Changing a nanobody's interface with a bacterial glyoxalase

The starting design was a nanobody that lay across a helix and the adjoining loop of its target, a glyoxalase from Pseudomonadota. All structures and outcomes here were computed, with effects on binding inferred from predicted complexes rather than measured.

Target sequence: MTEARTEARTEPLTLGVHHVGLAVPDLDAAQRFFCDVLGWRVVGEVPDYPAVFVGDGTTMLTLWRVADPAGAVAFDRRRNVGLHHLALAVADAAALATVHAKVALVPGVTIEFAPEPVRPGSPTHHFICTMPGGVRIEFATVNKAPA

Starting binder sequence: QVQLVESGGGLVQAGGSLRLSCAASGLPISKYYMAWFRRAPGKEREFVAAISASGDYKYYADSVKGRFTISRDHAKNTVSLQMNSLRPEDTAVYYCAAILVGKRGSKSSTPSKAYWGQGTRVTVSA

Predicted starting complex, target first:
């Protein structure tokens, strides 16, 4: 008689992402990108660093100015070990298109590609841009089924 | 020199239809994400509809979905917005935009560039 092995599921010791810290060369431009363009709010600051904390009610980012913006090493997902991109959820395809149109107007933003399915036939649509300072930001639909 | 020129606006009764057109010169629309925005009196410019450079994907604001249809004509280098079942809330100046984007996987460092038309006024009376 073969004893059946029950695979015990260990609960994760973490509850999710609390916040993400981004080092940026231009703190004001980064803040305007999240607050003025994406509708986020300032939720804290560290004036002496300097740093500004921004949130959308679900996600918090902490934005930290680099010490020497002119001499800083640029974001480069292929050459620097670290962040490849940060993905933010949007409600649906219409929200995705609205975000895309808004960020495309921001000076210094590069749209890597316009809204499209993550793969052929996928209900998830996305696009990637660079925020001011060069960090890659993805926006992706959550594809909730309507009632 | 890039130029986008909107036409087809006017006065229409609620429930009516209009077709807006955006003629592009100095750029091939096949390389641009083409979009329509509108600005109502006292309000900020808002997204209406868009069509991908390939033409494979179309996007609409929730307020116009099912009533408006975006399309394009490569031979005439134009983008159109068919507006049906118009409501007084659709009253606005409508703007065409062309947004240059990179290719997926490209290492392009060129910032995004958006071109705007001067707008065409649409008035929907009750």
């Amino acid at each position: 008689m073969t004893e059946a092995r029950t695979e015990a599921r260990t609960e994760p010791l973490t509850l999710g992402v609390h916040h993400v810290g981004l080092a940026v060369p231009d703190l004001d431009a980064a803040q305007r990108f999240f607050c003025d363009v994406l509708g986020w709010r300032v939720v804290g600051e560290v004036p002496d660093y300097p740093a500004v904390f921004v949130g959308d009610g679900t996600t918090m980012l902490t934005l930290w100015r680099v010490a020497d913006p002119a001499g800083a090493v640029a974001f480069d997902r292929r050459r620097n070990v670290g962040l490849h991109h940060l993905a933010l959820a949007v409600a649906d395809a219409a929200a995705l298109a609205t975000v895309h149109a808004k960020v495309a107007l921001v000076p210094g933003v590069t749209i890597e590609f316009a809204p499209e399915p993550v793969r052929p036939g996928s209900p998830t649509h996305h696009f990637i841009c660079t925020m001011p300072g060069g960090v890659r930001i993805e926006f992706a639909t959550v594809n909730k089924a309507p009632a | 020199q890039v130029q986008l020129v909107e036409s087809g606006g006017g006065l229409v009764q609620a429930g009516g239809s209009l077709r807006l057109s955006c003629a592009a010169s100095g750029l091939p629309i096949s390389k641009y994400y083409m979009a329509w925005f509108r600005r109502a009196p006292g309000k900020e410019r808002e997204f209406v509809a868009a069509i991908s450079a390939s033409g494979d994907y179309k996007y609409y604001a929730d307020s116009v979905k099912g009533r408006f249809t975006i399309s394009r004509d490569h031979a005439k280098n134009t983008v159109s917005l068919q507006m049906n079942s118009l409501r007084p809330e659709d009253t606005a100046v409508y703007y065409c935009a062309a947004i240059l984007v990179g290719k997926r996987g490209s290492k392009s460092s060129t910032p995004s560039k958006a071109y705007w038309g001067q707008g065409t006024r649409v008035t929907v009376s009750a």

Residues were numbered sequentially along each chain, without an antibody numbering scheme. The binder's framework residues Phe37, Phe47 and Trp116, with Ile99 of CDR3, covered the target helix between Ala97 and Leu105. Tyr33 of CDR1 rested against target His100, Ala114 and Pro115, while Tyr57 and Tyr59 of CDR2 lay along target Pro115 to Pro117. In CDR3, Gly102 and Ser112 hydrogen-bonded to the target loop's backbone, and Arg104 formed a salt bridge with target Glu116. Binder Asp62 and Lys107 sat near target residues of like charge, Asp92 and Arg78 respectively. Each mutant was made from, and compared with, the best design so far, called the incumbent.

1. Gly102Leu/Lys107Gln was less likely to bind, by the model, and was discarded. In CDR3, Gly102 had made a backbone hydrogen bond with target Ile111, and Lys107 had sat near target Arg78. The mutant could not be placed reliably. Leucine may have crowded the close approach of the backbones, but neither change was tested alone.

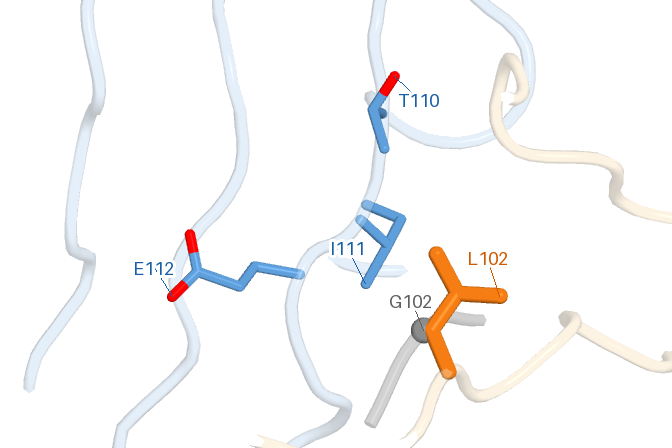
Gly102Leu is shown with the old side chain in gray, the new one in orange, and target Thr110, Ile111 and Glu112 in blue. These views use one predicted model apiece and draw its polar contacts as dashes; some don't hold up in repeat predictions, and the text doesn't count them.

2. Tyr59Phe/Ser109Gly left the predicted likelihood of binding about the same, and the incumbent stayed. Phenylalanine lay against target Pro115 and His125 but lacked the tyrosine's hydrogen bonds to them and its contact with target Ala93. Binder position 109 only grazed target Thr110 either way. This suggested that the ring at 59 mattered more than its hydroxyl.

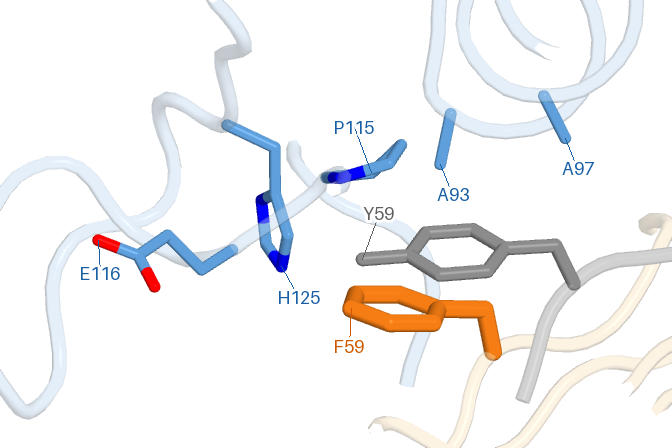
Tyr59Phe is shown among target Ala93, Ala97, Pro115, Glu116 and His125.

3. With Lys107Leu, the model found binding about as likely as before, so the change was not kept. Leucine replaced a positive charge near target Arg78 with packing against it, and the backbone of binder Gly105 gained a hydrogen bond to target Glu112. These contacts looked favorable and did not explain the lack of gain.

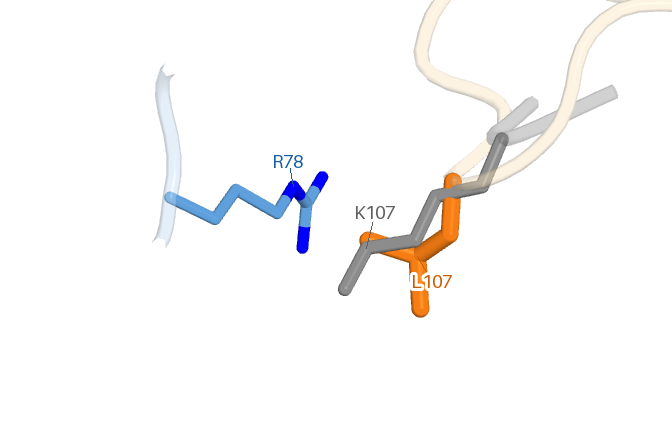
Lys107Leu is shown beside target Arg78.

4. Ser108Asp made no appreciable difference to predicted binding and was set aside. This CDR3 serine had only brushed target Thr110, and aspartate found no lasting partner. The backbone hydrogen bond from binder Gly105 to target Arg78 disappeared at no evident cost, suggesting that it contributed little.

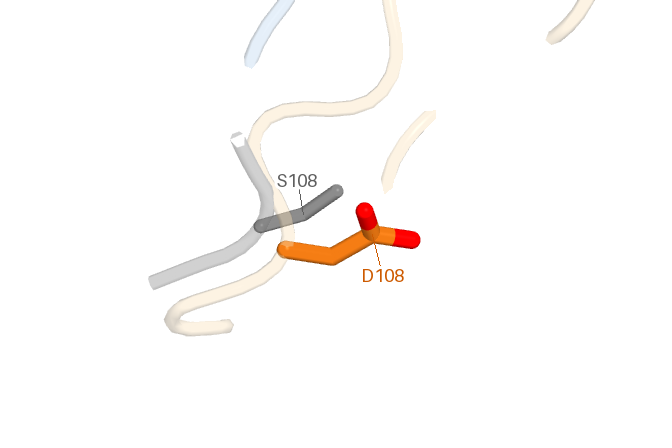
Ser108Asp is shown with no target residue near enough to draw.

5. Tyr57Val/Arg104Lys lowered the modelled likelihood of binding and was dropped. Binder Tyr57 had covered target Glu116 and Pro117, while binder Arg104 had packed against target Phe113, paired with Glu116 and hydrogen-bonded to His126. No dependable pose emerged. Valine lacks the ring's reach, and lysine keeps the charge without arginine's flat, hydrogen-bonding head, so either change could have been responsible.

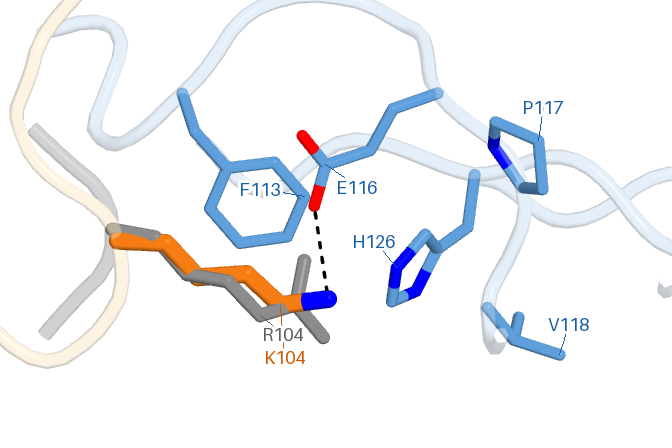
Arg104Lys is shown with target Phe113, Glu116 and His126.

6. Tyr57Trp was less likely to bind in the prediction, leaving the incumbent in place. The tyrosine had fitted against target Glu116 and Pro117, whereas the mutant's placement was uncertain. An aromatic ring was evidently not sufficient at this CDR2 position, perhaps because the larger indole did not fit the same surface.

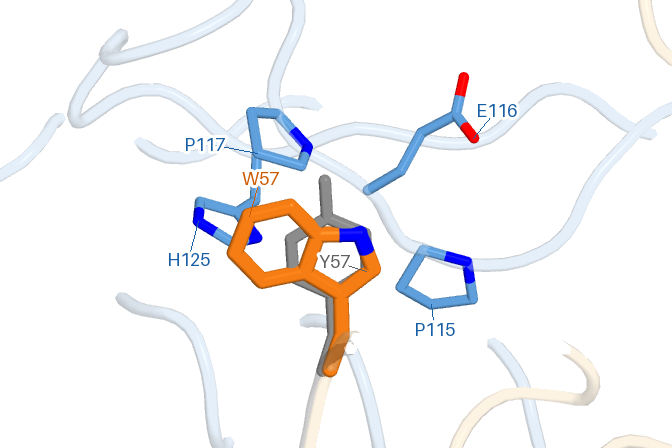
Tyr57Trp is shown near target Pro115, Glu116, Pro117 and His125.

7. Pro111Glu was more likely to bind, by the model, and became the incumbent. The CDR3 proline had made only glancing contact with target Val109 and Thr110. Glutamate packed against target Pro107 and Gly108 and hydrogen-bonded to the latter's backbone, although binder Tyr59 lost contact with target Ala93. No salt bridge appeared, so the gain plausibly came from a longer, polar side chain reaching exposed backbone.

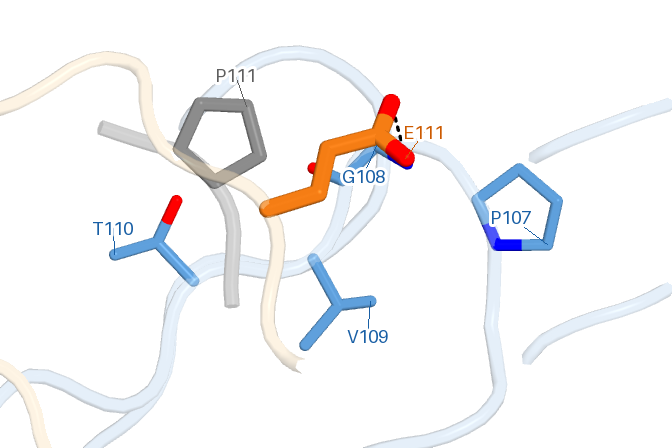
Pro111Glu is shown alongside target Pro107, Gly108, Val109 and Thr110.

8. Ala114Val left the design about equally likely to bind, as computed, and was not adopted. The CDR3 alanine had touched target Leu105, and valine reached target Ala104 as well. Nearby, binder Ile99 traded target Ala101 for Ala104, which binder Ser112 no longer touched. The extra bulk seemed to redistribute the packing without improving it.

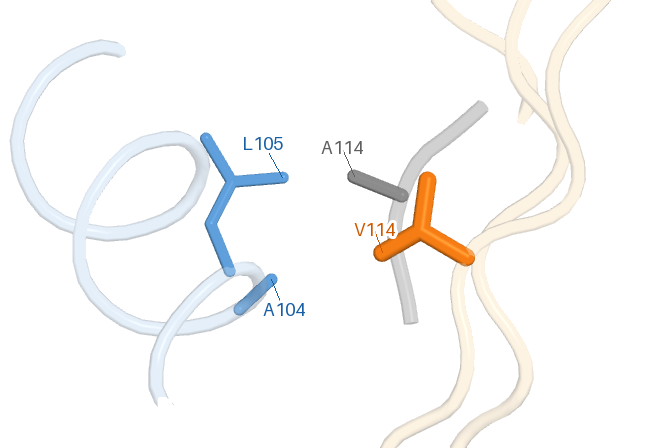
The binder's Ala114Val is shown against target Ala104 and Leu105.

9. Tyr33Phe/Ser109Pro raised the predicted likelihood of binding, and both changes were carried forward. Binder Phe33 kept the tyrosine's contacts with target His100, Ala114 and Pro115. Binder Pro109 settled against target Thr110, where serine had held no stable contact. Binder Thr110 lost its backbone hydrogen bond to target Thr110, and binder Glu111 left target Pro107. Proline may have stiffened CDR3 usefully, or phenylalanine may have suited a largely nonpolar site, but the contributions could not be separated.

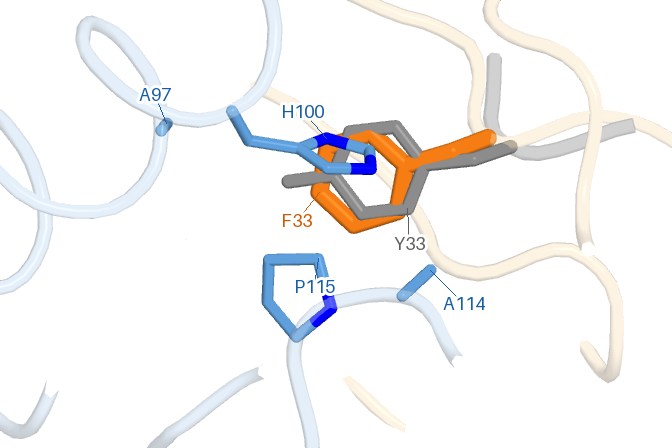
Tyr33Phe is shown among target Ala97, His100, Ala114 and Pro115.

10. The model rated Gly105Gln less likely to bind, and glycine was retained. This CDR3 residue had skimmed target Arg78 and Glu112, whereas glutamine made no persistent contact. Binder Lys107 also ceased to lie near target Arg78. The contacts explained little, though the loop may have needed glycine's backbone freedom.

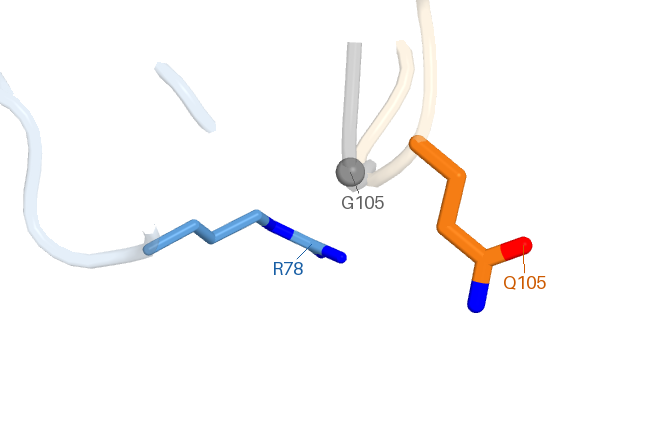
Gly105Gln is shown near target Arg78.

11. Ser112Trp was far less likely to bind, by the model, and was rejected. The CDR3 serine had nestled against target Ala104 and Ile111, pairing its backbone with target Val109 and hydrogen-bonding through its hydroxyl to the backbone of Val109 and Ile111. The mutant had no trustworthy pose. Tryptophan lacked that hydroxyl and was probably much too large for the space.

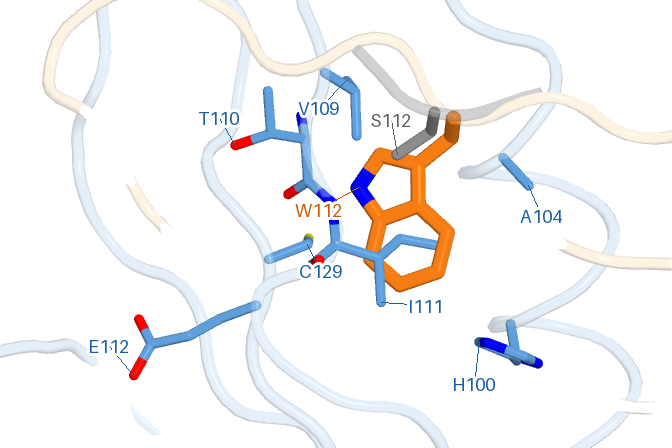
Ser112Trp is laid onto the earlier design's pose, near target His100, Ala104, Val109 and Ile111.

12. Phe33Leu/Ile99Tyr made predicted binding far less likely, so the incumbent stood. Both original residues had pressed on target His100, with binder Phe33 also covering target Ala114 and Pro115, and binder Ile99 meeting target Ala101. The complex could no longer be modelled with confidence. Removing one ring and adding another nearby may have spoiled the fit to the helix, though neither change was isolated.

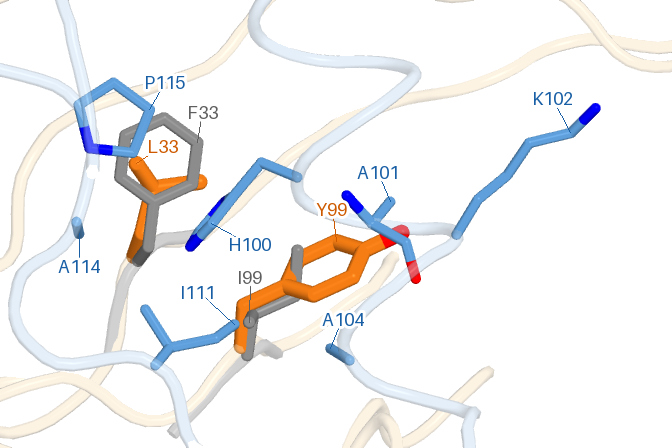
Phe33Leu/Ile99Tyr is laid onto the earlier design's pose, with target His100, Ala101, Ala104, Ala114 and Pro115.

13. With Arg104Asn, binding became less likely in the model, and arginine stayed. It had lain against target Phe113 and formed a salt bridge with target Glu116, while the short, neutral asparagine held on to neither. Binder Pro109 also lost its contact with target Thr110. Reach and positive charge both appeared useful at this CDR3 position.

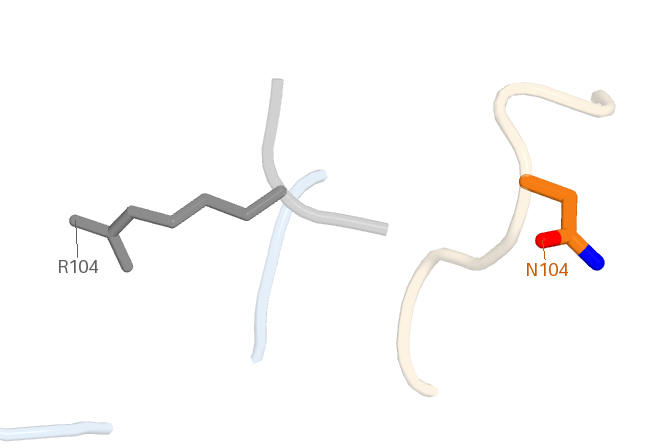
Arg104Asn is shown with the old binder laid onto the new pose and no target residue near enough to draw.

14. Tyr59Asn/Arg104Met was predicted to be far less likely to bind and was discarded. Binder Tyr59 had packed against target Ala93, Pro115 and His125, hydrogen-bonding to that histidine and to the backbone of target Pro115 and Glu116. No reliable placement was found. The mutant lacked both this ring and the charge that had paired binder Arg104 with target Glu116, and both losses may have counted.

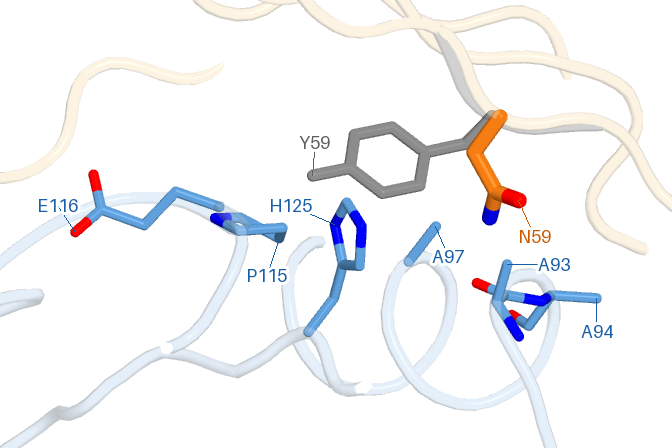
Tyr59Asn is laid onto the earlier design's pose, near target Ala93, Pro115, Glu116 and His125.

15. Tyr59Arg was far less likely to bind, as modelled, and was not kept. Its pose was too uncertain to read contacts from. Arginine can donate hydrogen bonds, but presumably could not replace the ring's fit among target Ala93, Pro115 and His125. Together with the earlier tolerance of phenylalanine, this pointed to a need for an aromatic side chain.

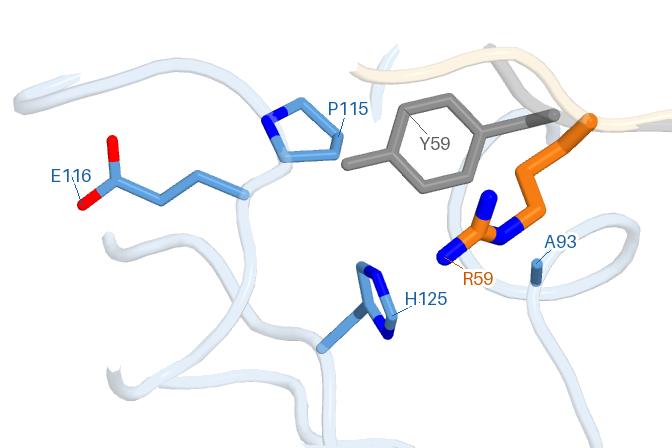
Tyr59Arg is shown with target Ala93, Pro115, Glu116 and His125.

16. The model found Val101Ser more likely to bind, making it the incumbent. In the preceding incumbent, this CDR3 valine had scarcely reached target Ala114. Serine hydrogen-bonded to target His100 and packed against target Ile111, Phe113 and Ala114, while binder Ser112 lost its side-chain bond to the backbone of target Val109. The smaller residue may have let the loop settle closer while giving the histidine a polar partner.

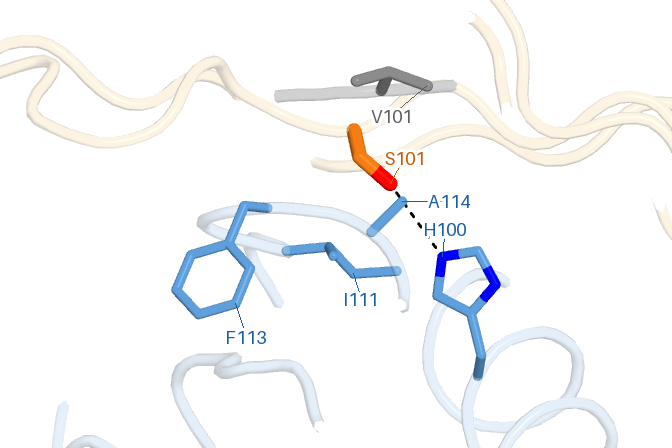
Val101Ser is shown among target His100, Ile111, Phe113 and Ala114.

17. Phe33Asn/Arg104Met sharply reduced the computed likelihood of binding and was rejected. It removed the ring that had covered target His100, Ala114 and Pro115, along with the arginine that had engaged target Phe113, Glu116 and His126. No convincing pose remained. Lost nonpolar packing and a lost salt bridge were both plausible causes, in unknown proportions.

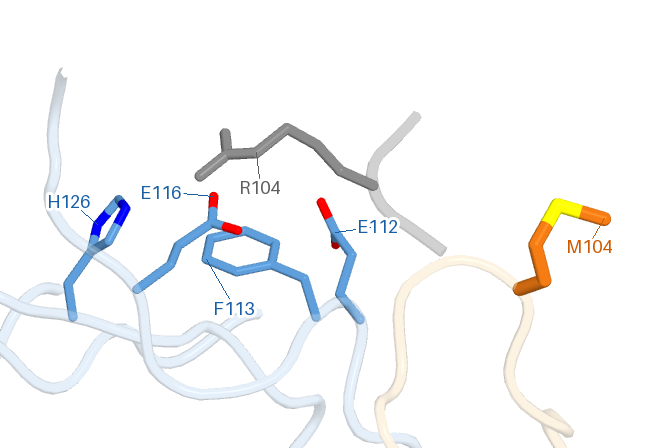
Arg104Met is laid onto the earlier design's pose, beside target Glu112, Phe113, Glu116 and His126.

18. Ser101Phe was less likely to bind, by the model, so serine remained. Phenylalanine still packed against target Ile111, Phe113 and Ala114 but could not hydrogen-bond to target His100. Binder Ser112 regained its side-chain bond to target Val109 without making up the difference. Serine's advantage over both valine and phenylalanine suggested that this site preferred a small, polar residue.

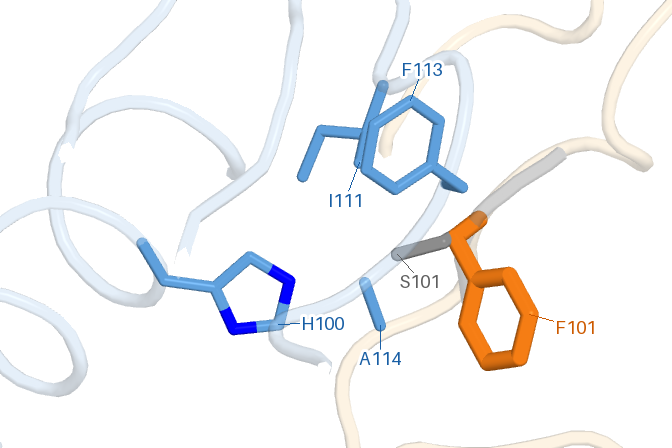
Ser101Phe is shown with target His100, Ile111, Phe113 and Ala114.

The best design overall was mutant 16, which carried Tyr33Phe/Val101Ser/Ser109Pro/Pro111Glu and was far more likely to bind than the starting design, by the model.

Final binder sequence: QVQLVESGGGLVQAGGSLRLSCAASGLPISKYFMAWFRRAPGKEREFVAAISASGDYKYYADSVKGRFTISRDHAKNTVSLQMNSLRPEDTAVYYCAAILSGKRGSKSPTESKAYWGQGTRVTVSA

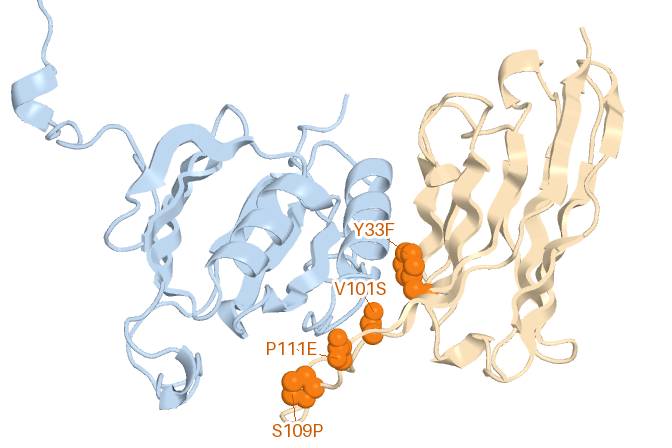
The whole final complex is shown with the target in pale blue, the binder in pale orange, and side chains that differ from the start as orange spheres.

Against this target, the predictions favored aromatic packing around target Pro115: phenylalanine or tyrosine at binder positions 33 and 59, and tyrosine at 57. Binder Phe37, Phe47 and Ile99 supplied a nonpolar face for the helix, although none was changed alone. Along the target loop, the predictions favored well-placed hydrogen bonds. Binder Ser101 served target His100, binder Glu111 reached the backbone of target Gly108, and the small binder residues Gly102 and Ser112 met the backbone of target Ile111 and Val109. Arginine was preferred at binder position 104, spanning target Phe113 and Glu116. Proline at binder position 109 was favored together with Phe33, with its own share unresolved.

The predictions disfavored large side chains at binder positions 101, 105 and 112, and possibly 99 and 102, as well as tryptophan at 57. Every mutant that removed the ring at binder position 33 or 59, or the arginine at 104, also fared worse, though many carried a second change. Removing the like charge near target Arg78 or adding bulk beside target Leu105 brought no predicted benefit.